Q: A tryptophan stands out among the aliphatic side chains of this site on an Rrf2 family transcriptional regulator from the Terrabacteria group. How does a 67-residue minibinder meet that surface?

Target: MKFTAREQYGLRVMVELARHHGGGPVPLSKIARTQGISQGYLEQVAAALRQAGLLSSWRGAAGGYALAREPQTITVGDVIRVLEGEIVPMTCVTDNQDCAVLCSHEGQCATRDVWLTVRRQLEKTLDNTSLADLARA

Starting binder: PTPEEREIRRRMREMREDIRLFRRAIRMYERLLREHGDLMSAERARHLKKFIMWLQLMIEILEEQLQ

Computed backbone of the complex, before any changes:
């Protein structure tokens, strides 16, 4: 099952722009075509990223979008936080007090322990992976 | 091996460990959705599905870096 298209598309757009960094602005229509994204949705994503200072835009026939700063200075975490906000730990995946019953020991839920560890490593990975790292792939 | 080569191998090992952790988490949460979804509100189920998709994205990113 997939995330919302917004998270996937935003990161894919940023990686594409990182690959073109230094070559001038890229028209939104070219990005939409290359990534297979509707232009209307892409406009929403680009507006959010520009508002956050991760993209710059230029008007005119030679205009388009480019990264606002060097690809190695923008992390995957930066992009995702703009589009989704902070990733918050989920200590229990059920609304029911029976969460403790689903785990082998009350107060030592295996799901909670895994989730806290996963959250820590996820944040570390997001903040240690730059757009430059992804663009080299 | 040089110190640089040891550091590269350490980082690759960490990425593989993270992939295994994220896959384990995905399996656990998918099982919870399948077997205990009736214990969840619609909002909590959506939150969990979104988190699974984040984990899947991170696995893809790490796998690309390991190639």
């Amino acid at each position: 099952m997939k995330f919302t298209a917004r998270e996937q598309y935003g990161l894919r757009v940023m990686v594409e722009l990182a690959r073109h960094h230094g070559g001038g602005p890229v028209p939104l229509s070219k990005i939409a075509r290359t990534q297979g994204i509707s232009q209307g949705y892409l406009e929403q994503v680009a507006a959010a990223l520009r508002q956050a200072g991760l993209l710059s835009s230029w008007r005119g026939a030679a205009g388009g979008y480019a990264l606002a700063r060097e690809p190695q200075t923008i992390t995957v975490g930066d992009v995702i936080r703009v589009l989704e906000g902070e990733i918050v730990p989920m200590t229990c995946v059920t609304d029911n007090q029976d969460c403790a019953v689903l785990c082998s020991h009350e107060g030592q839920c295996a799901t909670r322990d895994v989730w806290l560890t996963v959250r820590r490593q996820l944040e570390k990975t997001l903040d240690n992976t730059s757009l430059a790292d992804l663009a080299r792939a | 091996p040089t110190p640089e080569e040891r550091e590269i191998r350490r980082r690759m090992r960490e990425m593989r460990e993270d992939i295994r952790l994220f896959r384990r988490a995905i399996r656990m949460y998918e099982r919870l959705l399948r077997e205990h979804g009736d214990l969840m509100s619609a909002e909590r189920a959506r939150h969990l599905k979104k988190f699974i998709m984040w984990l899947q994205l991170m696995i893809e990113i790490l796998e690309e870096q390991l190639q």

A: Every structure and binding effect here is inferred by computation, with none observed in experiment. The binder's first helix lays L21 and F22 against target V118 and Q121. On its second helix, F51 touches that tryptophan, target W115, while W54 meets target I80 and E84.

Q: What does L21S do in the first helix?

A: It is a predicted loss. Leucine rests against target T117, V118 and Q121, whereas the serine design cannot be placed reliably. A small polar side chain probably leaves that patch poorly covered.

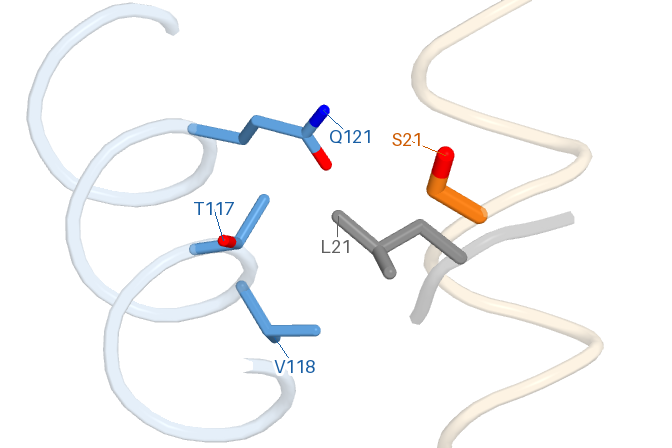
L21S is shown by target T117, V118 and Q121, with the old side chain gray, the new one orange and target residues blue. Throughout, dashed lines are the polar contacts of just the one model drawn; a bond that most other predictions lack is treated as absent in the text.

Q: And M40W with M53A, in the second helix?

A: The pair is computed to be unfavorable. Binder M40 touches target V93 and M53 touches target F3; with one enlarged and the other trimmed, no dependable pose emerges. Either mutation could be responsible.

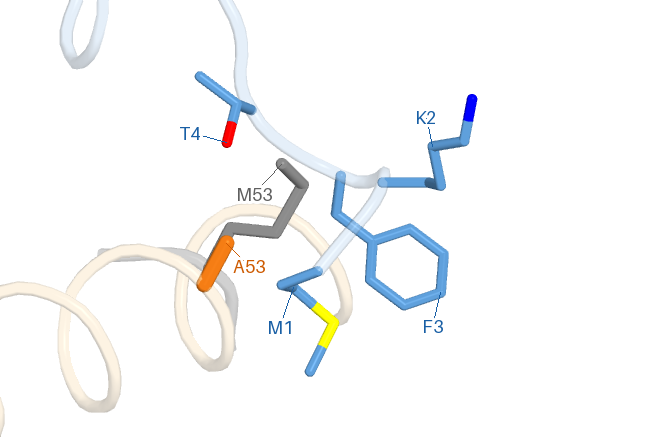
M53A is shown with target M1, K2, F3 and T4.

Q: How does L57V fare, further along that helix?

A: This design is more likely to bind, by the model, and becomes the incumbent, the best so far and the base for further mutations. Valine keeps leucine's contact with target F3 and adds Q8, though binder F22 loses target V118. A shorter nonpolar side chain may let the helix sit closer.

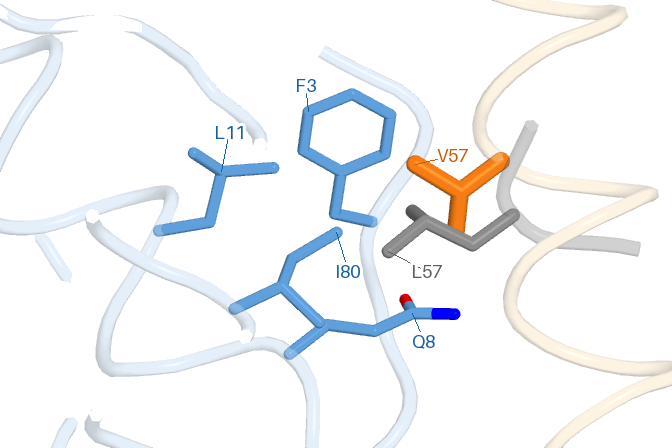
L57V is shown with target F3, Q8, L11 and I80.

Q: What about W54L, one turn back?

A: It brings a predicted loss. Tryptophan spans target Q8, I80 and E84; leucine keeps I80 but otherwise meets I87 and L122. Being hydrophobic seems insufficient here without the broad indole ring.

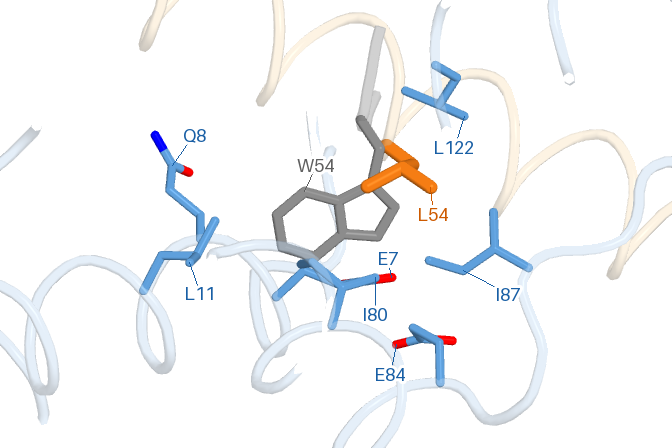
W54L appears among target Q8, I80, E84, I87 and L122.

Q: What happens with R44M and E64R, toward opposite ends of the second helix?

A: Together they are computed to be unfavorable. Binder R44 forms a salt bridge to target D95 and a hydrogen bond to the C92 backbone, while methionine only leans on target M90 and D98. Binder position 64 goes from grazing target A137 to touching M1. The lost polar bonds are a plausible cause, but neither mutation is isolated.

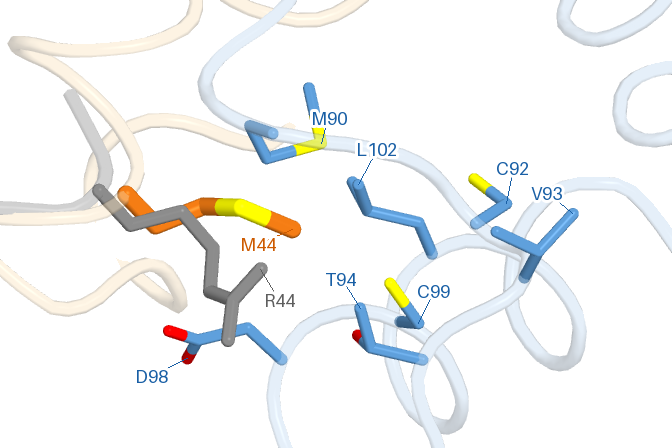
R44M is drawn with target M90, C92, V93 and D98.

Q: And E64H alone?

A: The prediction is essentially unchanged, so the incumbent stays. Glutamate skims target A137, and histidine only brushes L134, R136 and A137, suggesting a peripheral position in this pose.

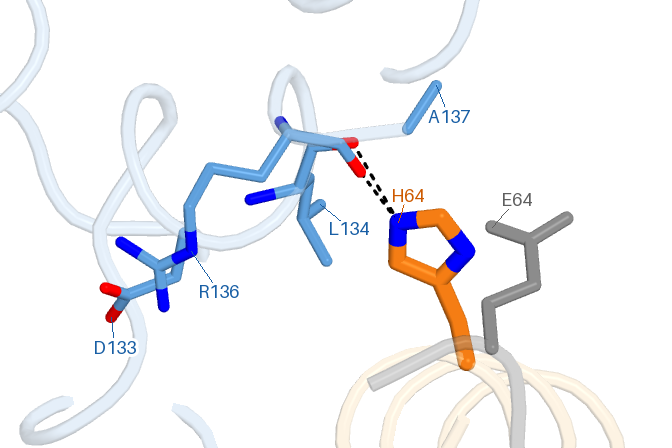
E64H is shown near target L134, R136 and A137.

Q: What does V57Q do?

A: It causes a large predicted loss. Valine lies against target F3 and Q8, but the glutamine design has no trustworthy placement. Given leucine's result too, this position appears to prefer a compact, nonpolar side chain.

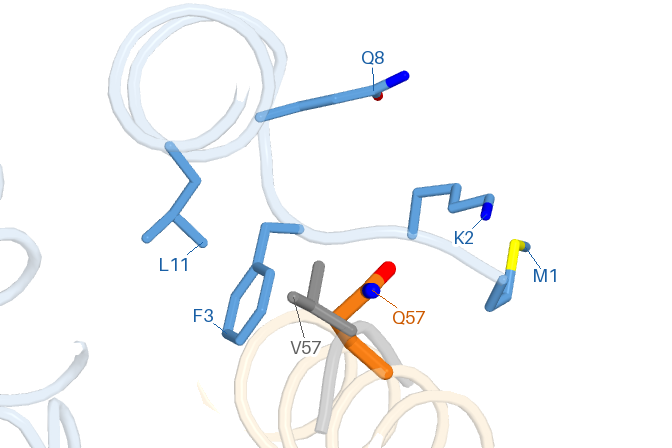
V57Q appears beside target F3, Q8 and L11.

Q: How about F51L, in the middle of the second helix?

A: It is computed to be about neutral and is not kept. Phenylalanine reaches target I87, W115, V118 and L122, while leucine retains only W115. The contacts do not explain why this costs so little.

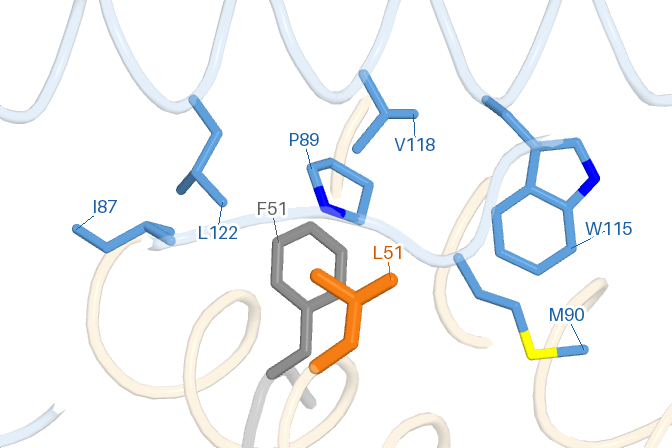
F51L is drawn with target I87, W115, V118 and L122.

Q: And W54Y?

A: That design is far less likely to bind, by the model. Tryptophan's contacts with target Q8, I80 and E84 give way to an uncertain pose. Neither tyrosine nor leucine substitutes for it, which points to the indole's size and shape.

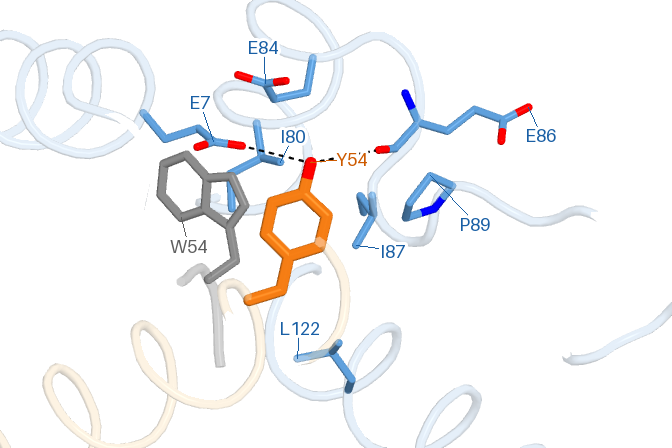
W54Y is shown with target E7, I80 and E84.

Q: What comes of D18V in the first helix with F51Y in the second?

A: The result is a predicted loss. Binder D18 hydrogen-bonds to target Q121 and T125, which valine's side chain cannot do, and valine finds no lasting contact. Tyrosine keeps target I87 and L122 but loses W115 and V118. The pose also shifts, and the two mutations' effects cannot be separated.

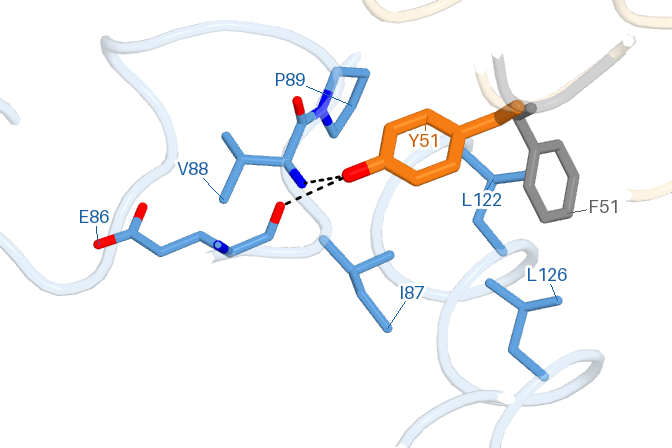
F51Y is shown by target I87 and L122, with the old binder laid onto the new pose.

Q: What about L32E, late in the first helix?

A: It makes little predicted difference, and the incumbent stands. Leucine scarcely reaches target V93 and T111, and glutamate rests on L102 instead. This edge position apparently tolerates a charge.

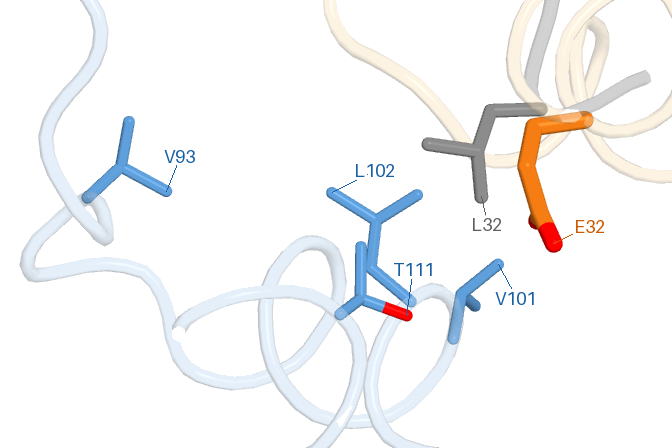
L32E appears with target V93, L102 and T111.

Q: And Q65F, near the binder's end?

A: It is computed to be unfavorable. Glutamine lightly brushes target T129, D133 and L134, while phenylalanine presses against D133, L134 and A137. Elsewhere, some contacts form, but binder M53 and W54 lose target Q8 and binder I61 loses target F3. Those losses may outweigh the added packing.

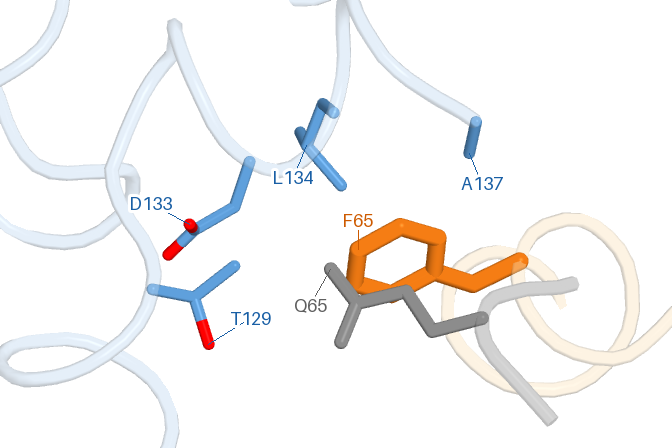
Q65F is drawn with target T129, D133, L134 and A137.

Q: How does M53F fare?

A: By the model, this design is less likely to bind. Methionine meets target E7 and Q8, whereas phenylalanine meets A5 and Q8. A rigid ring may suit this polar edge poorly, though the contacts give no clear cause.

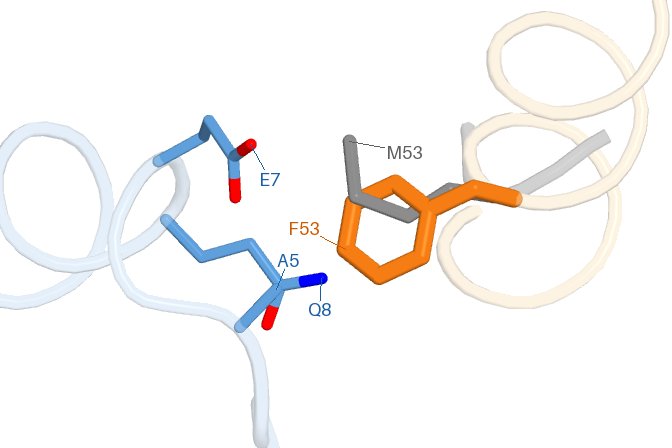
M53F is shown beside target A5, E7 and Q8.

Q: What does M40E do?

A: It gives a large predicted gain and joins L57V in the incumbent. Methionine sits against target V93, while glutamate only skirts T91, C92 and V93. The pose shifts, and binder R11 gains a salt bridge to target D133 and a hydrogen bond to the N128 backbone, although some packing is lost elsewhere. Giving up a hydrophobic contact may free the binder to settle more favorably.

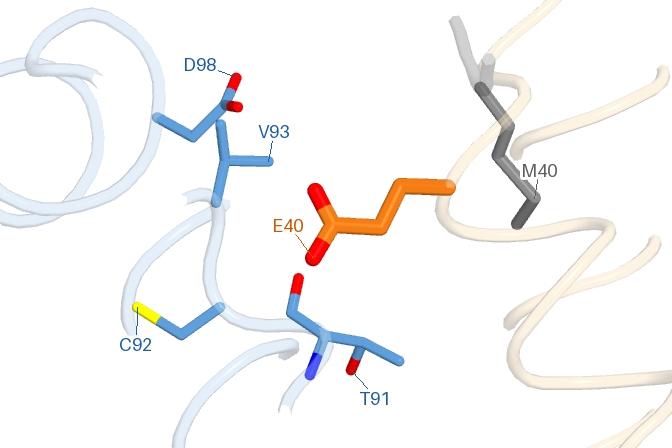
M40E is shown by target T91, C92 and V93, with the old binder laid onto the new pose.

Q: And D18N?

A: The computed outcome is about level, so aspartate stays. Asparagine keeps the hydrogen bond to target T125 but loses the one to Q121, while binder R11 gains one to target T129. The negative charge seems dispensable.

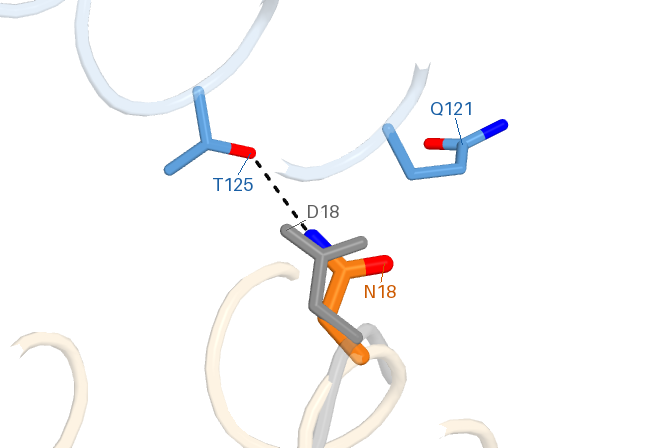
D18N appears with target Q121 and T125.

Q: What about F51W with M53I?

A: The pair is computed to be favorable, and both enter the incumbent. Tryptophan keeps phenylalanine's contacts with target V88, W115, V118 and L122 and adds R119. Binder position 53 goes from grazing target F3 to having no stable partner. The larger ring may cover this mostly hydrophobic patch better, but neither mutation can take sole credit.

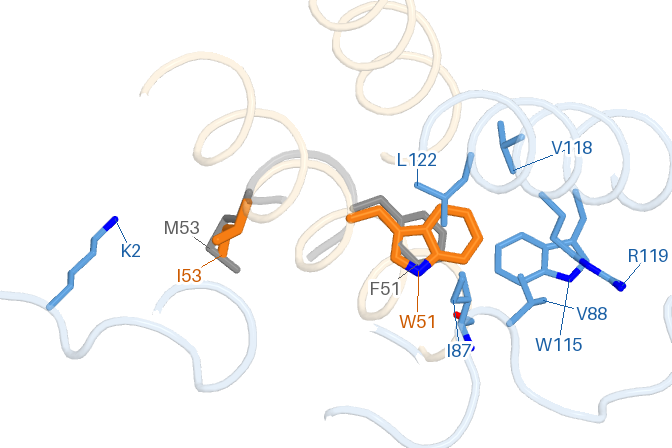
F51W and M53I are drawn with target K2, V88, W115, V118, R119 and L122.

Q: And R44M with M58R, both in the second helix?

A: They bring a large predicted loss, and the incumbent holds. In it, binder R44 lies on target W115 and binder M58 nestles among target V76, L126 and T129; the mutated design finds no convincing pose. Putting a charge into that largely nonpolar pocket is probably costly, though R44M may contribute.

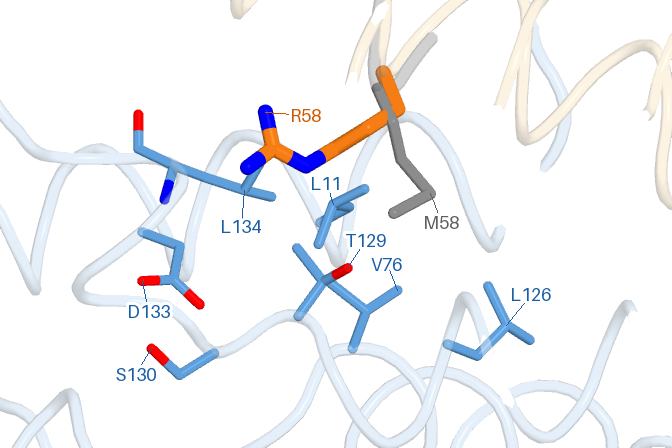
M58R is shown by target V76, L126 and T129, with the variant laid onto the earlier design's pose.

Q: Which design comes out best overall?

A: The one carrying M40E, F51W, M53I and L57V. By the model, it is far more likely to bind than the start, and its interface is confidently predicted.

Final binder: PTPEEREIRRRMREMREDIRLFRRAIRMYERLLREHGDLESAERARHLKKWIIWLQVMIEILEEQLQ

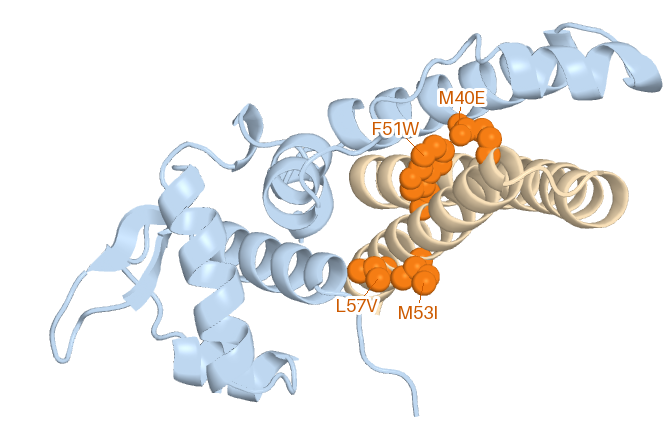
The whole final complex shows the target in pale blue, the binder in pale orange and side chains that differ from the start as orange spheres.

Q: So what does this target want from a binder?

A: The predictions favor a hydrophobic core built from both helices. Binder L21 covers target V118, W54 supplies an indole against target I80 and E84, and a compact V57 fits beside target Q8. Binder M58 sits by target V76 and L126, and W51 by target W115, although W51 is favored only as part of a pair and leucine is tolerated there in an earlier design.

Around that core, the modelled interface is polar. Binder R11 pairs with target D133, K50 with target E84, and E60 and E64 with target R12, while aspartate or asparagine at binder position 18 hydrogen-bonds to target T125. Glutamate is strongly favored over methionine at binder position 40, despite making little contact.

On the binder, the predictions disfavor serine at 21, glutamine at 57, leucine or tyrosine at 54, and phenylalanine at 53 or 65. With less certainty, because those mutations come in pairs, they also argue against replacing R44 or putting a charge at 58.